Side-chain changes in a minibinder for Os09g0297100

The target is Os09g0297100, a flowering-plant protein, possibly represented here by a single domain.

Target sequence: MTLGSSGAGSSVVVPRNFRLLEELERGEKGIGDGTVSYGMDDADDIYMRSWTGTIIGPHNSVHEGRIYQLKLFCDKDYPEKPPSVRFHSRINMSCVNHETGAVDSRKFGVLANWQREYTMETILTQLKKEMATPQNRKLVQPPEGTFF

Starting binder: MSEEEEEREELKERMKKTVERLREIFEERLREIAEEEDGKGHPFYPASPAEIEKRLRALIKIAEFLYKELEEQ

This is the structural model for those sequences.
């Protein structure tokens, strides 16, 4: 989802926190079929920095039916820069550091080629798609229900 | 009004609507928890009533900060 713009040379900038309020509403309403979702962690943080995401592993993969919890952190420079993203639920997939759960920005196209109109939904949706790629769909997985 | 001023007013209106919709979402969840039948339903809600109330208070503060920011642009 992207915010609208008008006319060449517009100087009106959508504030970071308004962009995050729109993302909050999107996540609270539910996204598509519900296989990706996210919500704000700290109710008292007016800067809306810490988020928890959930992905249900896609069909046609060893991840199928597993529930993956992730942390996303939107620092003060979001959305100019991407959030940092880390799996909490253990997963073996090519773009995820096997010791820490961090999504390696150099190995995940959304983070490597970040655009300010990308969202947390963009990240979670593409991570789900990556789970079913030939590179990842058959990788031996750690036991379900284990964490980094 | 300039094109920039019109865009800013549209952004403020979008923000007001977003805040109103979020408030309604959180208030509906409080009603659902209060109306829930019998003892096994509550483990499926991700946040307690106290946590939802904190979110409502935070939403007001976020909105106030954003209105001020937009006025100063």
């Amino acid at each position: 989802m992207t915010l609208g713009s008008s006319g060449a040379g517009s100087s009106v900038v959508v504030p970071r926190n308004f962009r995050l309020l729109e993302e909050l509403e999107r996540g609270e309403k539910g996204i598509g079929d519900g296989t990706v979702s996210y919500g704000m962690d700290d109710a008292d943080d007016i800067y809306m920095r810490s988020w928890t995401g959930t992905i249900i592993g896609p069909h046609n993969s060893v991840h199928e039916g597993r529930i993956y919890q992730l942390k996303l952190f939107c620092d003060k420079d979001y959305p100019e820069k991407p959030p940092s993203v880390r799996f909490h639920s253990r997963i073996n997939m090519s773009c995820v550091n096997h010791e820490t759960g961090a999504v390696d920005s150099r190995k995940f196209g959304v983070l490597a080629n970040w655009q300010r109109e990308y969202t947390m939904e963009t990240i979670l949706t593409q991570l789900k798609k990556e789970m079913a790629t030939p590179q990842n769909r058959k990788l031996v997985q750690p036991p379900e229900g284990t964490f980094f | 009004m300039s094109e920039e001023e019109e865009e800013r007013e549209e952004l403020k209106e979008r923000m007001k609507k977003t805040v109103e919709r979020l408030r309604e979402i959180f208030e509906e969840r409080l009603r659902e928890i209060a109306e829930e039948e019998d003892g096994k339903g509550h483990p499926f809600y991700p946040a307690s009533p106290a946590e939802i109330e904190k979110r409502l208070r935070a939403l007001i503060k976020i909105a106030e900060f954003l209105y001020k920011e937009l006025e100063e642009q």

The site comprises a loop from Ser10 to Pro15, a helical face from Asn17 to Lys29, and the stretch from Met40 to Met48. The 73-residue binder addresses it with two helices. All structures and effects on binding described here come from computation, not experiment. Each variant is compared with the parent, the best design up to that point. Changed residues always belong to the binder, and target residues are identified as such.

1. Glu4 to Gly leaves computed binding about the same. Both residues, early in the first helix, only graze target Ser11 and Val12, so there appears to be little to lose. The parent is retained.

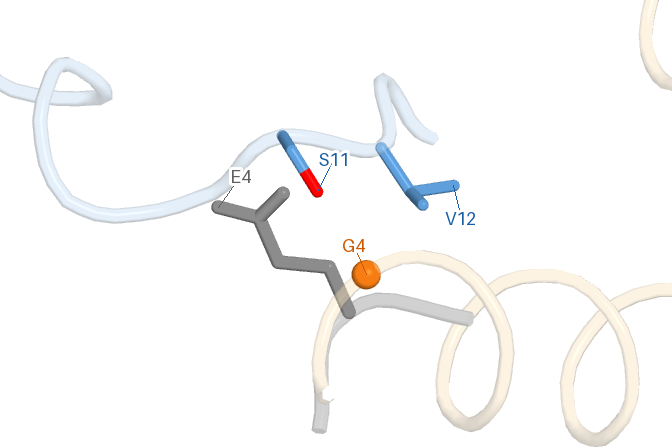
Glu4 to Gly near target Ser11 and Val12, with the old side chain gray, the new one orange and target residues blue. Only one of the repeated predictions is pictured each time, with dashes for its possible hydrogen bonds; the text goes by what most predictions agree on, which may be fewer bonds.

2. Leu11 to Gly is predicted to weaken binding. Leucine rests against target Val14 and Phe18, whereas glycine scarcely reaches Phe18. Binder Arg55 also loses its hydrogen bond to the target Met40 backbone. The likely cost is an uncovered hydrophobic patch, perhaps compounded by glycine's poor helix propensity. The change is dropped.

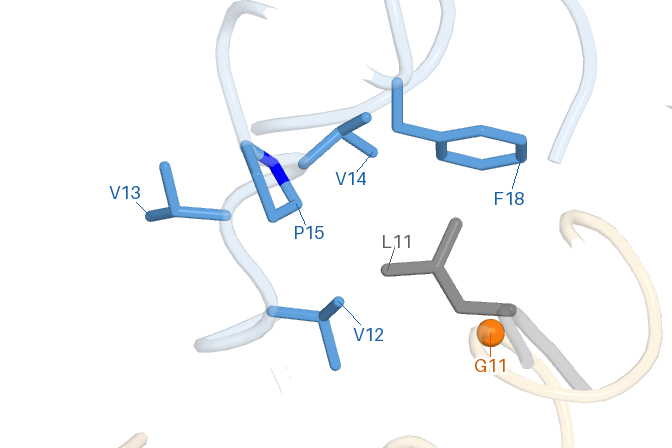
Leu11 to Gly beside target Val14, Pro15 and Phe18.

3. The variant combining Arg14 to Phe, Ile25 to Asn and Ala58 to Trp ranks far worse and is discarded. In the parent, Arg14 forms a salt bridge with target Glu22, Ile25 lies against target Glu28 and Lys29, and Ala58 sits just off target Ala43. The variant cannot be placed reliably on the target, so its contacts are unknown. Lost charge pairing, lost packing and crowding by tryptophan are all possible causes.

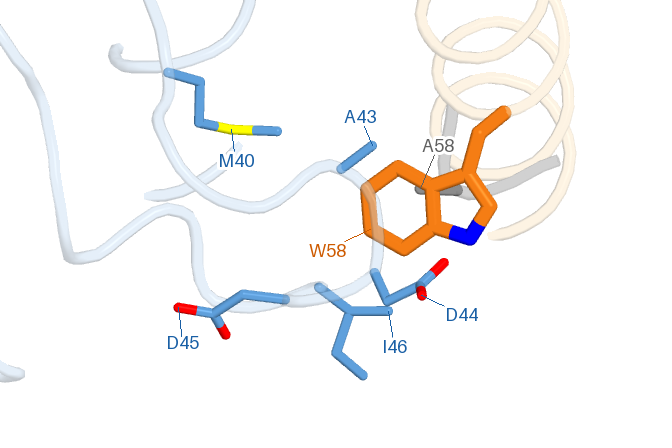
Ala58 to Trp with target Met40 and Ala43 to Ile46.

4. With Leu22 to Ile, predicted affinity rises. This first-helix position keeps its contacts with target Leu24 and Glu25 and adds target Leu21. Isoleucine branches closer to the backbone, which may fit this hydrophobic part of the target helix better, although binder Thr18, Arg55 and Leu70 each give up some packing. This variant becomes the parent.

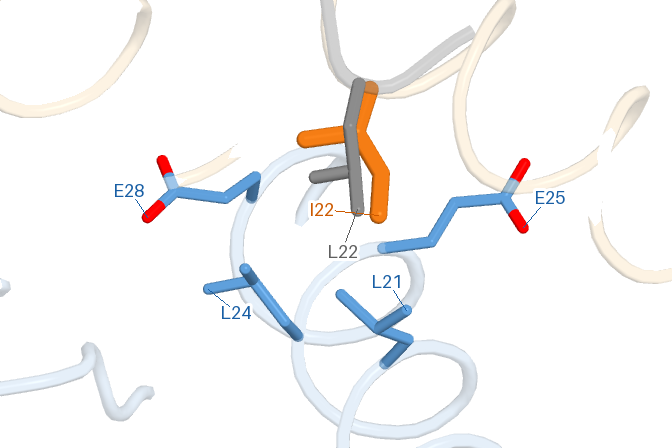
Leu22 to Ile against target Leu21, Leu24, Glu25 and Glu28.

5. Glu4 to Leu, Glu7 to Asp and Met15 to Ile together have little effect on rank. Leu4 adds target Val12 to its contact with Ser11, the shorter Asp7 loses the hydrogen bond to target Ser10, and Ile15 meets target Phe18 as methionine does. Small gains and losses may cancel. The parent stands.

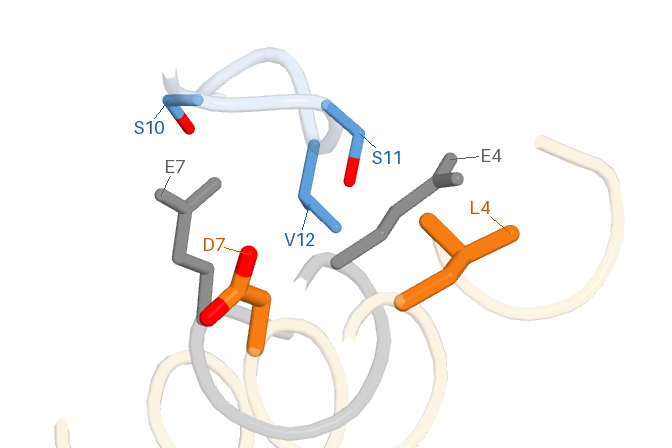
Glu7 to Asp and Glu4 to Leu beside target Ser10, Ser11 and Val12.

6. For Arg14 to His, Leu59 to Phe and Phe65 to Gln, computed binding goes down sharply. Histidine hydrogen-bonds to target Glu22 and reaches target Met1, but the salt bridge is gone. On the second helix, Phe59 gains contact with target Leu21 while Gln65 loses target Tyr47. Binder Ile22 also parts from target Leu24. A mostly uncharged histidine may be a poor partner for glutamate, but no single change is isolated, and none is kept.

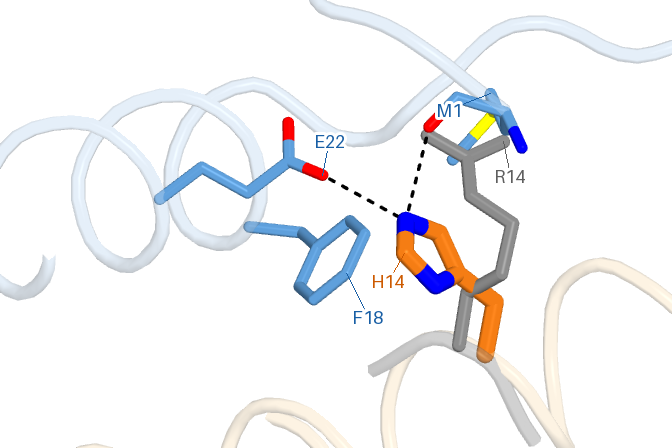
Arg14 to His with target Met1, Phe18 and Glu22.

7. Arg8 to Leu, Phe44 to Met and Phe65 to Trp give a variant that ranks level with the parent. Leu8 settles against target Val12, and Trp65 keeps target Tyr47 but loses Ile46. Position 44, in the binder's connecting loop, has no lasting target contact in either form. The exchange of hydrophobic contacts seems roughly even, and the parent stays.

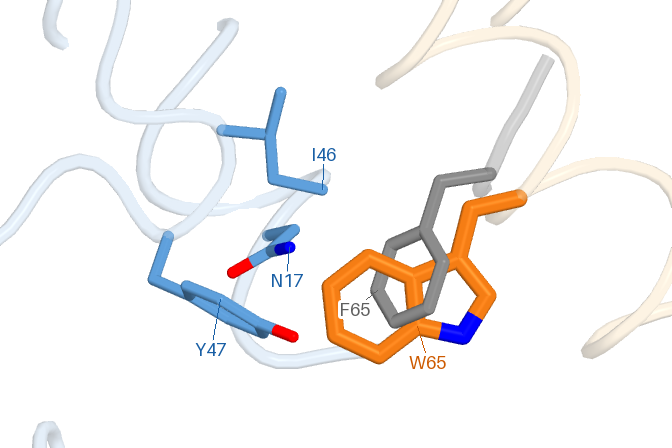
Phe65 to Trp near target Asn17, Ile46 and Tyr47.

8. Glu7 to Tyr, Ile22 to Leu and Ala58 to Met leave predicted affinity essentially unchanged. Tyr7 lacks the hydrogen bond to target Ser10, and restoring Leu22 removes that position's contact with target Leu21. Met58 extends beyond target Ala43 to Met40. Given variant 4, the reversal should carry a cost, which new packing here and at the binder's ends may offset. Ile22 remains in the parent.

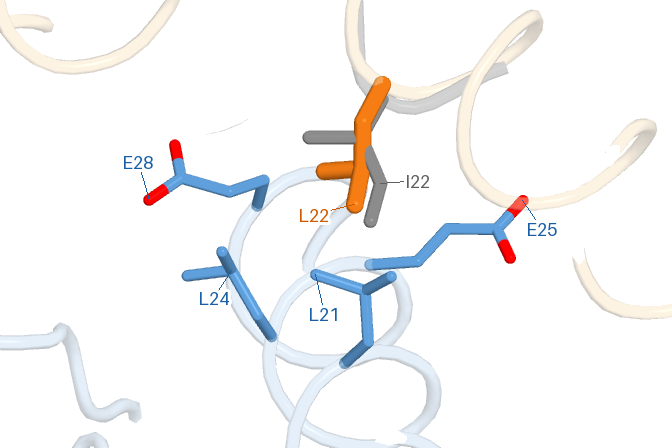
Ile22 to Leu against target Leu21, Leu24, Glu25 and Glu28.

9. With Met15 to Ala, Lys17 to Glu and Arg55 to Lys, the modelled interaction gets stronger. On the second helix, Lys55 forms a salt bridge with target Glu28, replacing arginine's hydrogen bond to the target Met40 backbone. Ala15 still touches target Phe18, and position 17 has no persistent target contact before or after. Binder Leu70 regains target Pro15, while Leu66 leaves target Asn17. The charge pair is a plausible contributor, but the changes are not tested separately. All three enter the new parent.

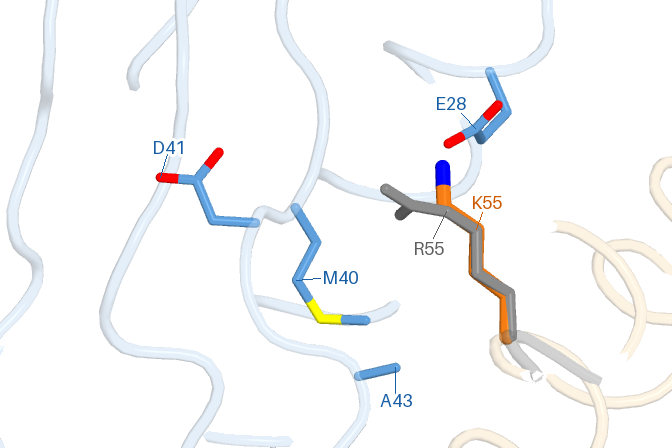
Arg55 to Lys among target Glu28, Met40, Asp41 and Ala43.

10. Arg14 to Met, Ala15 to Ile and Thr18 to Tyr make a variant that ranks worse. Met14 and Ile15 both contact target Phe18, but methionine cannot form the salt bridge to target Glu22. Tyr18 hydrogen-bonds to that glutamate and reaches target Glu25. Meanwhile, binder Leu11 loses target Phe18, and Ile62 loses target Leu21 and Ile46. The missing charge may matter, or the bulky ring may hold neighbouring residues off the surface. The set is rejected.

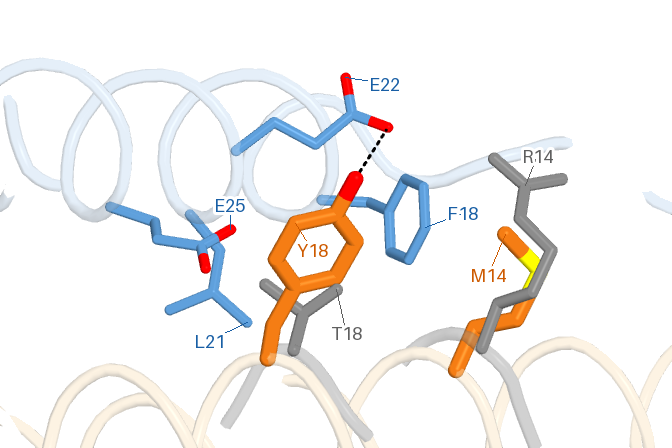
Thr18 to Tyr and Arg14 to Met facing target Phe18, Leu21, Glu22 and Glu25.

11. Leu66 to Val makes no clear difference to computed binding. Leucine, late in the second helix, contacts target Pro15 and Phe18. Valine keeps Phe18 and trades Pro15 for Asn17 and Leu21, suggesting that either aliphatic side chain can serve. Leu66 is retained.

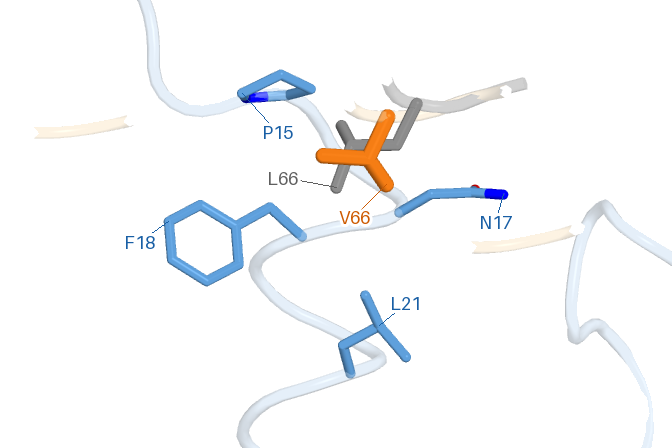
Leu66 to Val among target Pro15, Asn17, Phe18 and Leu21.

12. Rank holds steady with Pro43 to Leu, Ile60 to Glu and Phe65 to Val. Positions 43 and 60 make no sustained target contact either way. Val65 only brushes target Ile46, giving up the ring's packing against Ile46 and Tyr47, which therefore seems dispensable. The parent is unchanged.

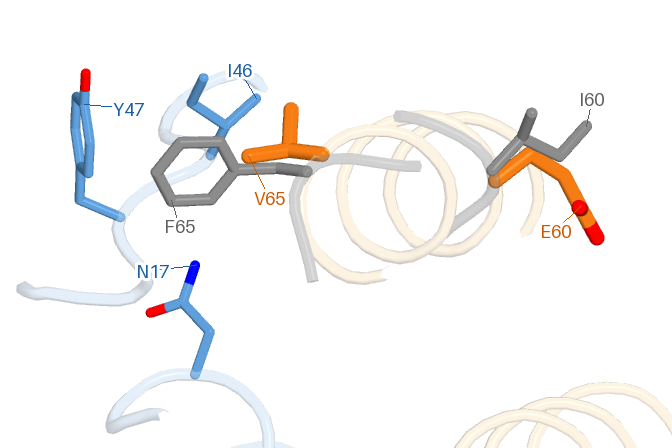
Phe65 to Val and Ile60 to Glu, shown with target Asn17, Ile46 and Tyr47.

13. Leu11 to Met, Ala58 to Val and Leu70 to Tyr are together predicted to weaken binding greatly. Met11 adds target Pro15 to Val14 and Phe18, Val58 adds target Asp44 to Ala43, and Tyr70 stays against Pro15. However, binder Glu4 and Gln73 lose their hydrogen bonds to target Ser11 and the Val13 backbone, respectively, and Leu66 leaves target Pro15. The larger side chains may displace the target loop, though the contacts do not single out a cause. The changes are set aside.

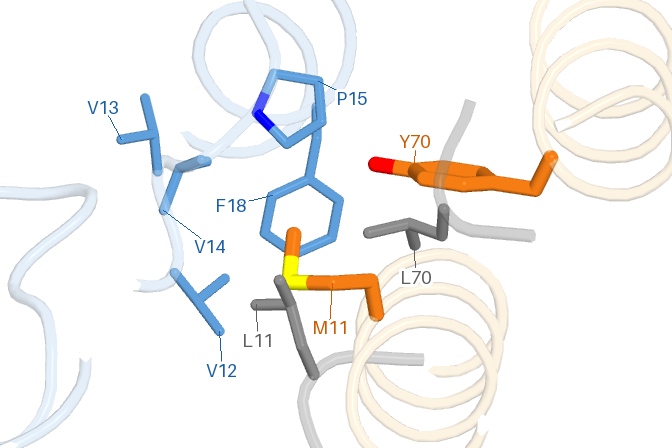
Leu11 to Met and Leu70 to Tyr along target Val12 to Pro15 and Phe18.

14. After Glu24 to Lys, predicted affinity is about where it was. Neither side chain engages the target steadily from this first-helix position, which probably explains why reversing the charge matters so little. Glu24 stays.

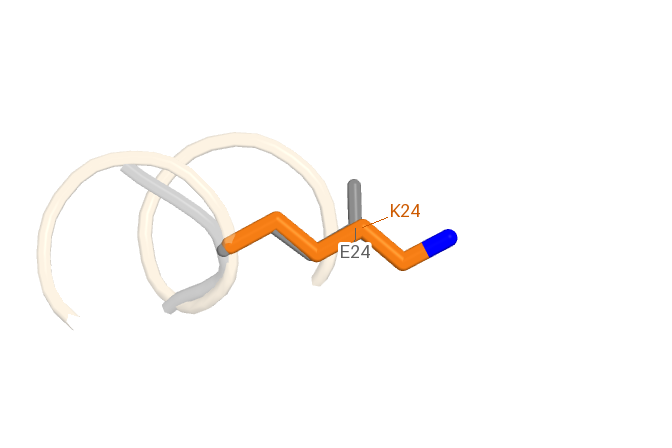
Glu24 to Lys, with no target residue close enough to draw.

15. Arg21 to Lys, Lys54 to Glu and Phe65 to Tyr leave the modelled interaction about as strong. Lys21 touches target Glu25 without arginine's salt bridge, Glu54 keeps the contact with target Ala43, and Tyr65 holds target Ile46 but not Tyr47. Evidently not every salt bridge is needed. The parent carries on.

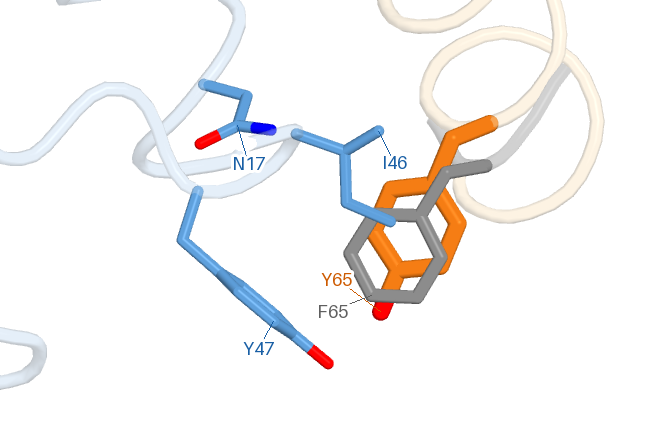
Phe65 to Tyr near target Asn17, Ile46 and Tyr47.

16. Computed binding goes down with Phe26 to Asn, Ala58 to Met and Leu66 to Val. Asn26 replaces aromatic packing against target Glu28 with a hydrogen bond, Met58 spreads along target Ala43 to Ile46, and Val66 trades target Pro15 for Asn17. Binder Thr18 loses target Phe18 and Glu22, and Ile22 loses target Leu21. Because Met58 and Val66 are tolerated in variants 8 and 11, suspicion falls on Asn26, although the combination could be responsible. The parent is kept.

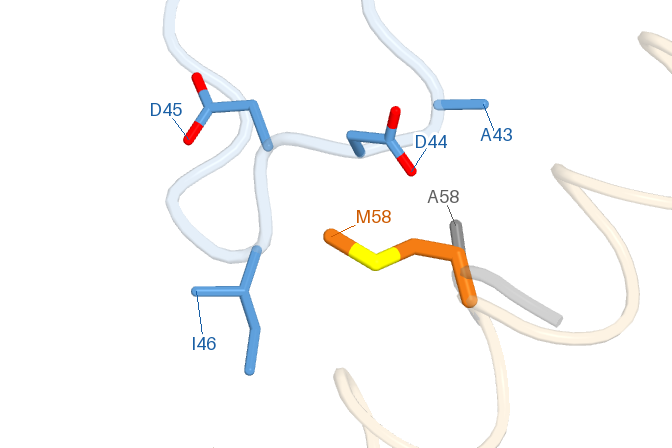
Ala58 to Met beside target Ala43, Asp44, Asp45 and Ile46.

The best design is variant 9, carrying Met15 to Ala, Lys17 to Glu, Leu22 to Ile and Arg55 to Lys. It ranks far better than the starting binder, and its interface is predicted with confidence.

Final binder: MSEEEEEREELKERAKETVERIREIFEERLREIAEEEDGKGHPFYPASPAEIEKKLRALIKIAEFLYKELEEQ

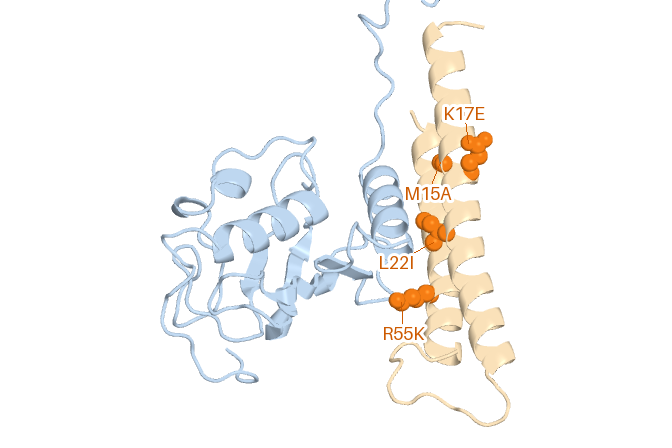
The final complex, with the target pale blue, the binder pale orange and side chains that differ from the start as orange spheres.

The predictions favor aliphatic side chains over the target's hydrophobic patch: Leu11 against target Val14 and Phe18, and Ile22 against target Leu21 and Leu24, both supported by single changes. Ile62, never varied, links target Leu21 with Met40, Ile46 and Met48, and position 66 accepts leucine or valine. The predictions also favor positive partners for target glutamates, with Arg14 at Glu22 and Lys55 and Arg29 at Glu28, though none is tested alone. Positions 4, 7, 24 and 65 appear permissive.

Glycine at position 11 is best avoided. On the weaker evidence of combined changes, so are replacing Arg14, putting a small polar residue at 26, and adding bulk at 18 or around target Pro15. Alanine is the safest choice at 58, where larger residues reach more of the target but appear in no variant that ranks better.